Nanobody replacements at a strand surface of Clostridium HutD

The target was the Clostridium HutD protein, or possibly one domain of it: MKYDINVITKENQITKRWSGGTTTEICIFPKDSNYEDRNFIWRISSANVENEESNFTYLKNIWREIMILDGNIKLIHNDETSINLGKFEKHSFSGQWETRSYGKVTDFNLMVSEKANGNISYIRLNEHTMSEFSLNIKNKRNHKNLSYGFYCYEGNIKVCLDNKSFTLNKNDFFLINLKKGFGSMSLINESDNTAHIVKVKIVYN

The starting binder was a 112-residue nanobody: EVQLVESGGGLVQAGGSLRLSCVASGIDISNDVLAWYRQPPGNERDWVATIYKRMTAYADSVKGRFTVSRDNAKNTLYLQMNSLEPEDTATYYCWDMTAGIWGQGTLVTVSS

The site lay mostly on target strands spanning His128 to Asn136, Lys158 to Cys160 and Phe182 to Asn189, together with loop residues Asp162, Asn163 and Glu190. Numbering is sequential along each chain, with no antibody scheme, so any residue numbered above 112 is the target's. All structures and outcomes here came from computation, not from an assay.

Round 1 applied M55I+M97E to the starting design. The binder's Met55, in CDR2, lay against target His128, Thr129 and Ile188. Met97, in CDR3, touched Cys160, Leu161, Ser184 and Ser186 and shared a backbone hydrogen bond with Asn163. Predicted binding moved upward, and both replacements were kept. Ile55 met His128, Thr129, Met130 and Glu190, while Glu97 hydrogen-bonded to Ser184 and Ser186. Those bonds may have outweighed the like charge of nearby Glu132, though neither replacement was tested alone.

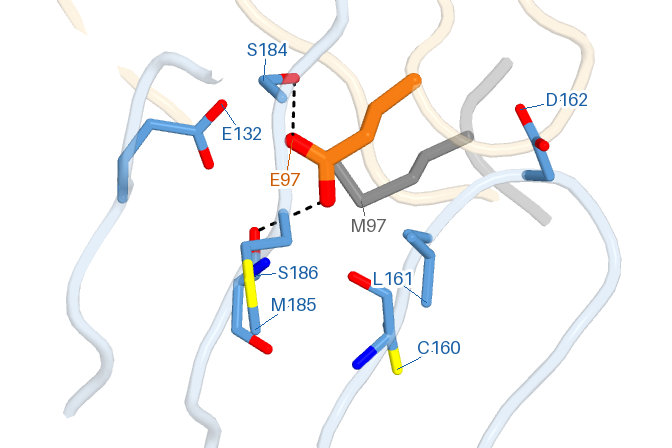
M97E near target Glu132, Ser184 and Ser186, with the old side chain gray, the new one orange and target residues blue. Each close-up shows one of several predicted models, with close polar atoms joined by dashes; the text counts only contacts that most of the models share.

Round 2 tried V33T+I55N+E97M+T98Y. Val33, in CDR1, rested on target Cys160, Ile55 covered His128 to Met130, Glu97 held the two serines, and Thr98 bonded backbone to backbone with Asn163. Binding-wise, the variant was predicted to be severely impaired, and it was dropped. It could not be placed reliably on the target. Making two nonpolar contacts polar while removing the glutamate's hydrogen bonds was plausibly too costly.

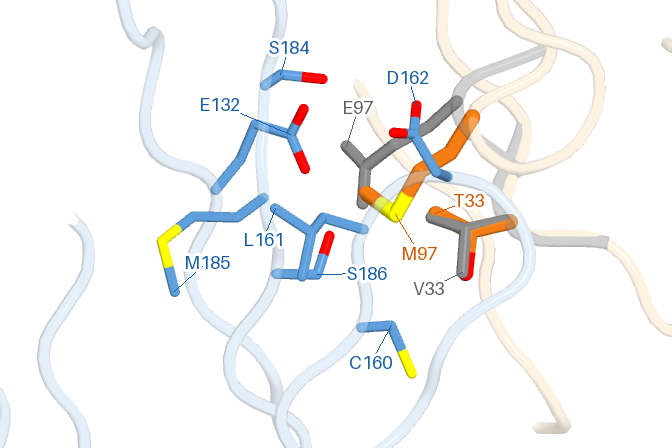
E97M and V33T, overlaid on the earlier pose, near target Cys160, Ser184 and Ser186.

Round 3 tested I55L+T56Y in CDR2. Ile55 touched target His128, Thr129, Met130 and Glu190, whereas Thr56 only grazed Met130. With the pair in place, predicted binding fell, so neither was kept. Leu55 retained just His128 and Met130, Tyr56 added no contact, and the binder's Val33 left Cys160. Isoleucine's branching may fit this surface better than leucine's.

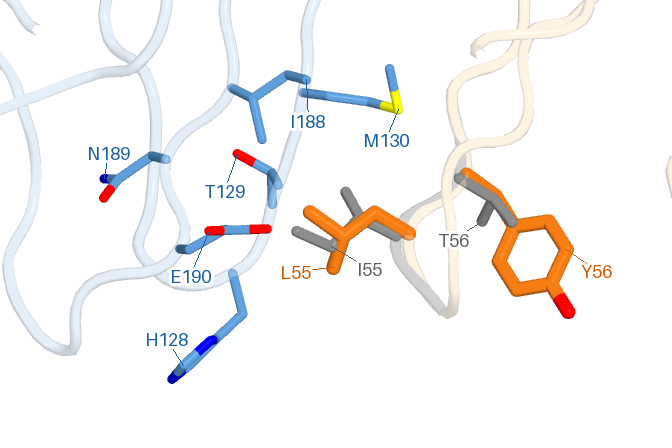
I55L and T56Y beside target His128, Thr129, Met130 and Glu190.

Round 4 made Y52D+T56S. Tyr52, in CDR2, lay on target Met130 and Ile188 and hydrogen-bonded to Lys158, while Thr56 hardly reached Met130. Predicted binding went sharply downward, and the pair was discarded. No dependable pose emerged. Aspartate probably could not cover the nonpolar patch as a ring did, and it would bring negative charge near Glu190.

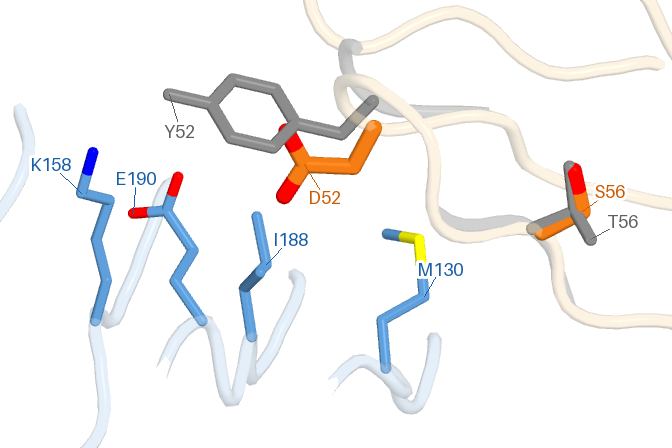
Y52D and T56S, overlaid on the earlier pose, near target Met130, Lys158, Ile188 and Glu190.

Round 5 introduced T50V alone. Thr50, in CDR2, sat against target Met130 and Glu132. In modelled binding the variant was improved, and it became the best design so far. Valine touched the same two residues. It has nearly threonine's shape, with a methyl in place of the hydroxyl, so the gain likely came from a more nonpolar surface beside Met130.

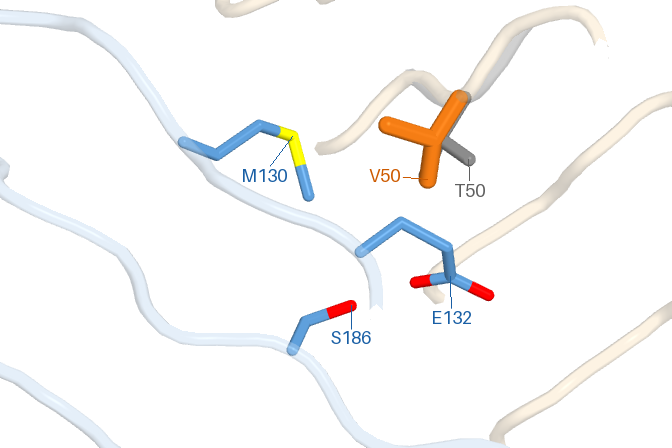
T50V next to target Met130, Glu132 and Ser186.

Round 6 tried I55V+E97P. Ile55 contacted the target's His128 to Met130 stretch and Glu190, and Glu97 bonded to Ser184 and Ser186. With these in place, predicted binding fell steeply, and they were set aside. The complex had no trustworthy arrangement. Proline cannot make glutamate's side-chain bonds and may have distorted CDR3, while valine would shorten the reach of position 55.

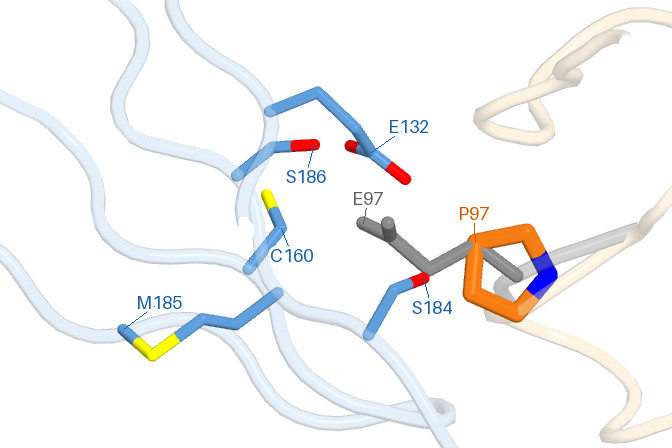
E97P, superposed on the earlier pose, by target Ser184, Met185 and Ser186.

Round 7 tested V50T+T98S. Val50 touched target Met130 and Glu132, and Thr98, in CDR3, had its backbone bond to Asn163. The predicted direction for binding was downward, so Val50 and Thr98 stayed. Ser98 preserved the backbone bond, and Thr50 even added a hydrogen bond to Glu132. Read with round 5, this suggested that such a bond did not repay the cost of burying a hydroxyl, although Ser98 may have contributed.

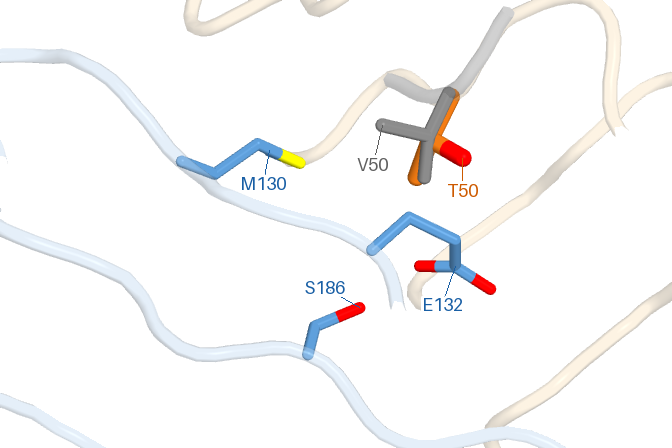
V50T with target Met130, Glu132 and Ser186.

Round 8 combined Y52W+I55H. Tyr52 contacted target Met130, Ile188 and Lys158, and Ile55 lay alongside on His128 to Met130 and Glu190. Binding-wise, the variant was computed to be greatly impaired and was not kept. Its placement was too uncertain to yield contacts. Histidine may have suited position 55 poorly, or the two larger side chains may have crowded each other.

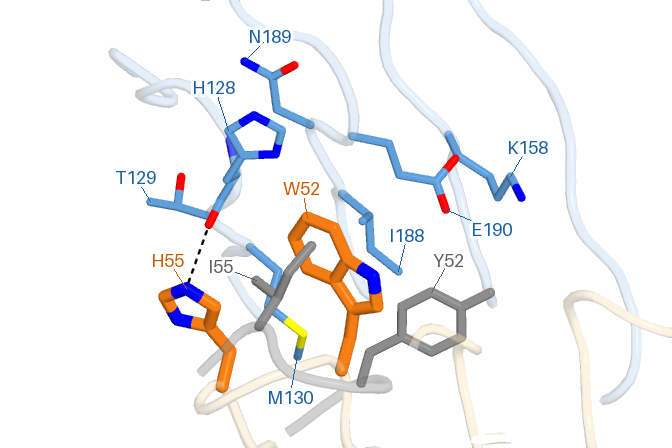
Y52W and I55H among target His128, Met130, Lys158, Ile188 and Glu190.

Round 9 made I51T+E97D. Ile51, in CDR2, only brushed target Met130, while Glu97 bonded to both serines and leaned on Met185. With both in place, expected binding dropped a long way, and the best design so far stood. No reliable pose was found. Aspartate keeps the charge but is one carbon shorter, perhaps too short for the serines, and Thr51 could also have unsettled the binder's own packing.

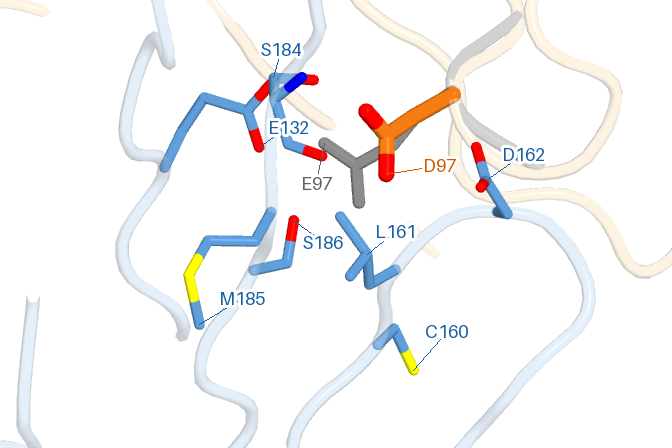
E97D, overlaid on the earlier pose, near target Glu132, Ser184 and Ser186.

Round 10 tried Y52S+T98I. Tyr52 covered target Met130 and Ile188 and bonded to Lys158, and Thr98 paired with the backbone of Asn163. Predicted binding headed far downward, and the pair was dropped. Ser52 touched only Met130, and the binder's Lys53 lost its salt bridge to Glu190. Ile98 kept the backbone bond and added packing on Asn163, making the missing ring the likelier cause.

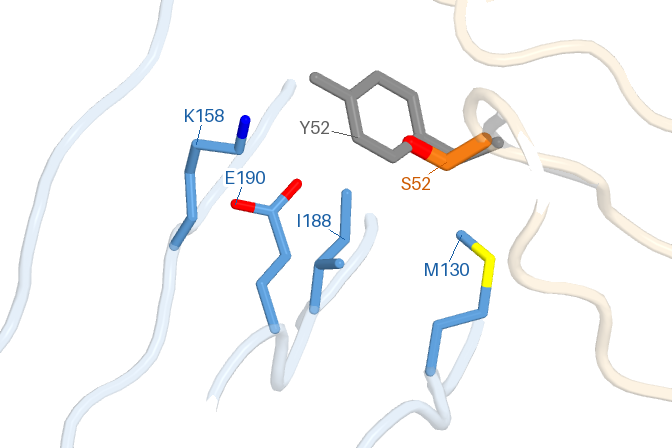
Y52S facing target Met130, Lys158, Ile188 and Glu190.

Round 11 tested V33I+A57G. Val33 touched target Cys160, and Ala57, in CDR2, rested on Met130. The variant's predicted binding was improved, and both replacements were carried forward. Ile33 reached Ser186 and Ile188 as well as Cys160. Gly57 scarcely met Met130, but the binder's Thr56 gained a backbone hydrogen bond to it, and Ile55 picked up Ile188, although Lys53 lost its salt bridge. Removing the methyl may have let CDR2 settle against the target strand, but the two effects were not separated.

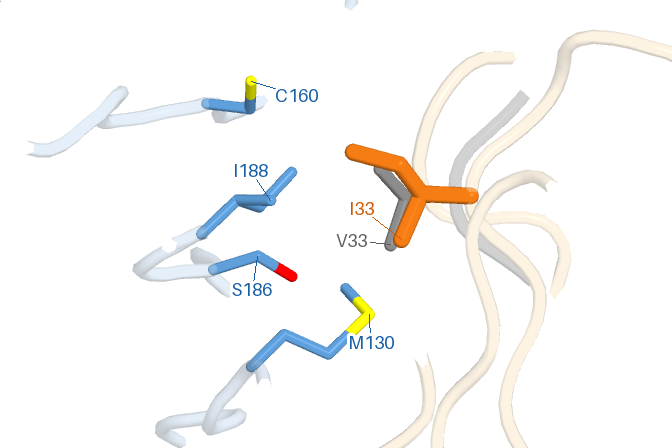
V33I beside target Cys160, Ser186 and Ile188.

Round 12 applied V50T+K53G+I55L+T98D. Val50 touched target Met130 and Glu132, Lys53 had no stable partner, Ile55 spanned His128 to Met130, Ile188 and Glu190, and Thr98 skimmed Asp162 and Asn163. With all four in place, predicted binding fell heavily, and none was kept. There was no credible pose. Thr50 and Leu55 had each appeared in earlier setbacks, and Asp98 might have been repelled by Asp162.

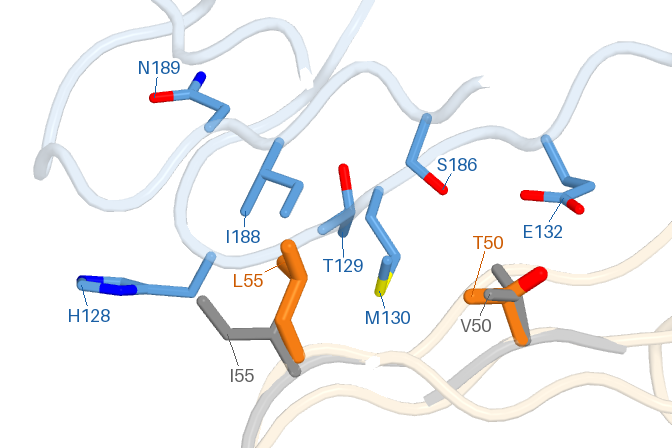
I55L and V50T, superposed on the earlier pose, near target His128, Met130, Glu132 and Ile188.

Round 13 made Y52F+G57K. Tyr52 lay on target Met130 and Ile188 and bonded to Lys158, and Gly57 just grazed Met130. Computed binding turned strongly downward, and the variant was discarded. Phe52 kept the packing without the hydrogen bond, Lys57 pressed on Met130, and the binder's Ile55 lost Ile188 and Glu190. The long lysine may have displaced CDR2, so the drop could not be assigned to the missing hydroxyl.

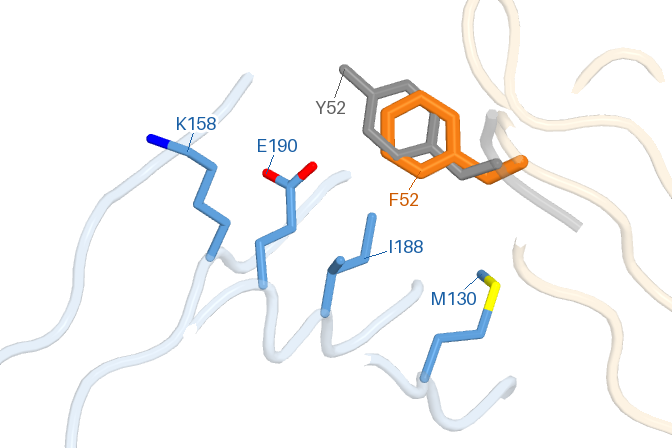
Y52F with target Met130, Lys158, Ile188 and Glu190.

Round 14 tried Y52A+E97V. Tyr52 covered the target's Met130 and Ile188 patch, and Glu97 bonded to Ser184 and Ser186. Binding-wise, the prediction was a badly impaired variant, which was dropped. It found no convincing position on the target, probably because the aromatic cover and the serine bonds disappeared together.

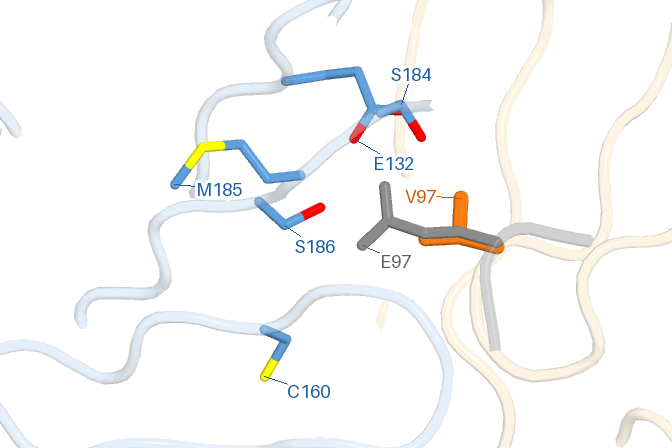
E97V, overlaid on the earlier pose, by target Ser184, Met185 and Ser186.

Round 15 combined D32S+I33V+Y52W+T56I. Asp32, in CDR1, had no lasting contact, and Ile33 touched target Cys160, Ser186 and Ile188. Tyr52 met Met130, Ile188 and Lys158, and Thr56 bonded to the backbone of Met130. With these in place, predicted binding rose, giving a new best design so far. Trp52 gave up the Lys158 bond but covered Glu190 along with Met130 and Ile188. Val33 touched only Cys160, Ile56 kept the backbone bond, and the binder's Thr98 settled against Asn163. The broader ring may have helped, though no replacement was isolated. Tryptophan evidently could fit, which pointed to His55 or the different neighbouring residues as the trouble in round 8.

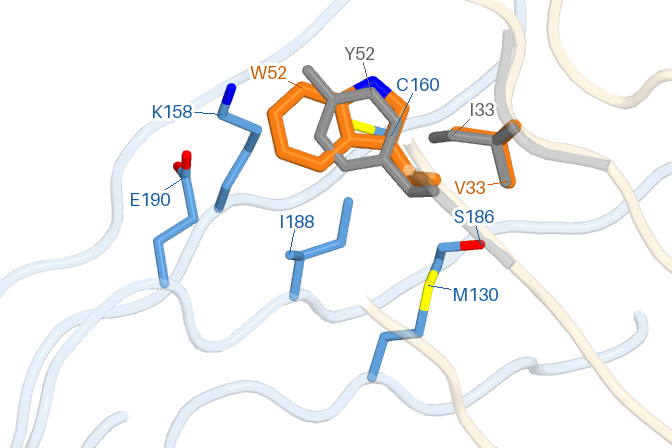
Y52W and I33V near target Met130, Cys160, Ile188 and Glu190.

Round 16 tested I56L+E97Q. Ile56 bonded through its backbone to target Met130, and Glu97 held both serines close to Glu132. Predicted binding showed no clear movement either way, so Ile56 and Glu97 remained. Leu56 kept the backbone bond, while Gln97 kept both serines and replaced the like-charge approach to Glu132 with a hydrogen bond. Length and hydrogen bonding therefore seemed to matter more than charge at position 97. The contacts did not explain why the added bond brought no gain.

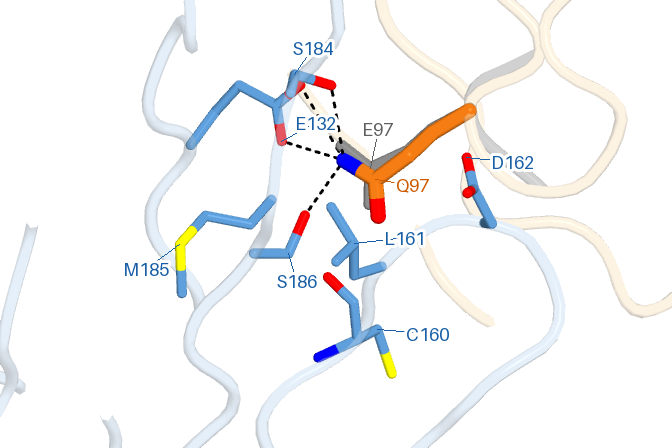
E97Q among target Glu132, Ser184 and Ser186.

Round 17 applied V33I+I55P+G57L+E97A. Val33 touched target Cys160, Ile55 lay on Thr129, Met130, Ile188 and Glu190, Gly57 brushed Met130, and Glu97 bonded to the serines. The variant's modelled binding was severely impaired, and it was set aside. Its pose was unresolved. Alanine would forfeit the serine bonds, and proline and leucine could have disrupted the close fit of CDR2.

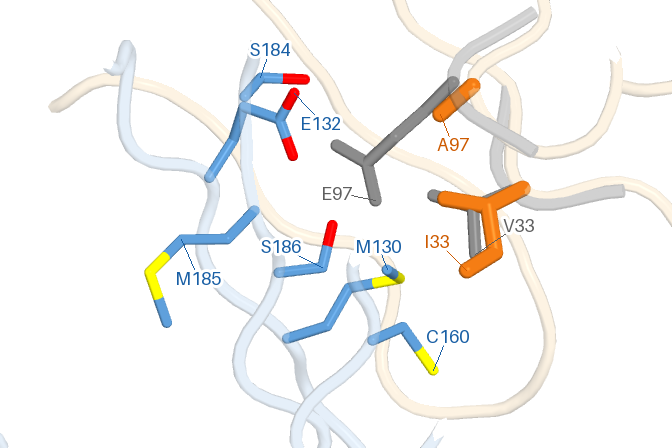
E97A and V33I, superposed on the earlier pose, near target Cys160, Ser184 and Ser186.

Round 18 made A35F+T98K. Ala35, in CDR1, lightly touched target Glu132, and Thr98 rested on Asn163. With the pair in place, predicted binding fell sharply, and neither was kept. No secure placement emerged. A phenyl ring may have been too large for the space by Glu132, though an effect of Lys98 could not be excluded.

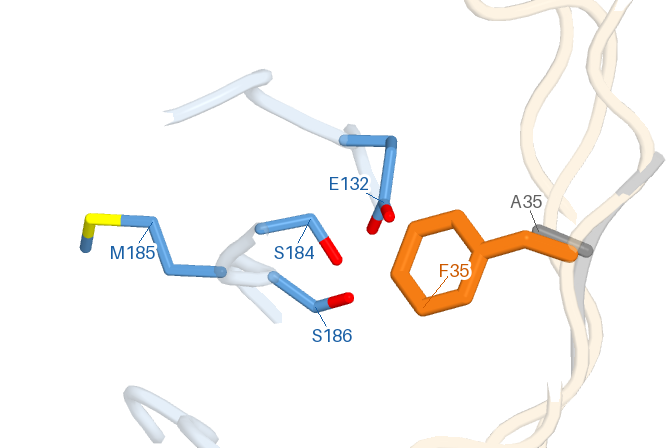
A35F, overlaid on the earlier pose, by target Glu132, Ser184 and Ser186.

The best design overall came from round 15 and was predicted to bind far better than the start, from which it differed by D32S+T50V+Y52W+M55I+T56I+A57G+M97E: EVQLVESGGGLVQAGGSLRLSCVASGIDISNSVLAWYRQPPGNERDWVAVIWKRIIGYADSVKGRFTVSRDNAKNTLYLQMNSLEPEDTATYYCWDETAGIWGQGTLVTVSS

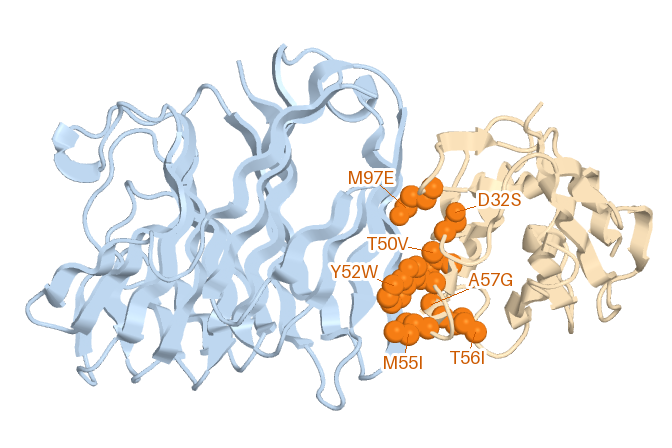
The whole final complex, with the target pale blue, the binder pale orange and the side chains that differ from the start as orange spheres.

The predictions favored a nonpolar CDR2 surface over target Met130 and Ile188, with valine at binder position 50, a large aromatic ring such as tryptophan or tyrosine at 52, and isoleucine at 55. Glycine at 57 accompanied a backbone bond from position 56 to Met130, which threonine, isoleucine and leucine all supported. In CDR3 they favored glutamate or glutamine at 97, long enough to hydrogen-bond to target Ser184 and Ser186. Valine or isoleucine at 33 covered Cys160. Unchanged binder residues completed the interface, with Tyr37 and Trp47 on target Glu132, Trp95 on Ser184, Thr98 on Asn163 and Trp102 on Phe182.

The predictions disfavored variants with a small residue at 52, a polar residue or proline at 55, a shorter or nonpolar side chain at 97, or bulk at 35 or 57. Only the preference at position 50 rested on a single replacement, and the rest were inferred from combinations.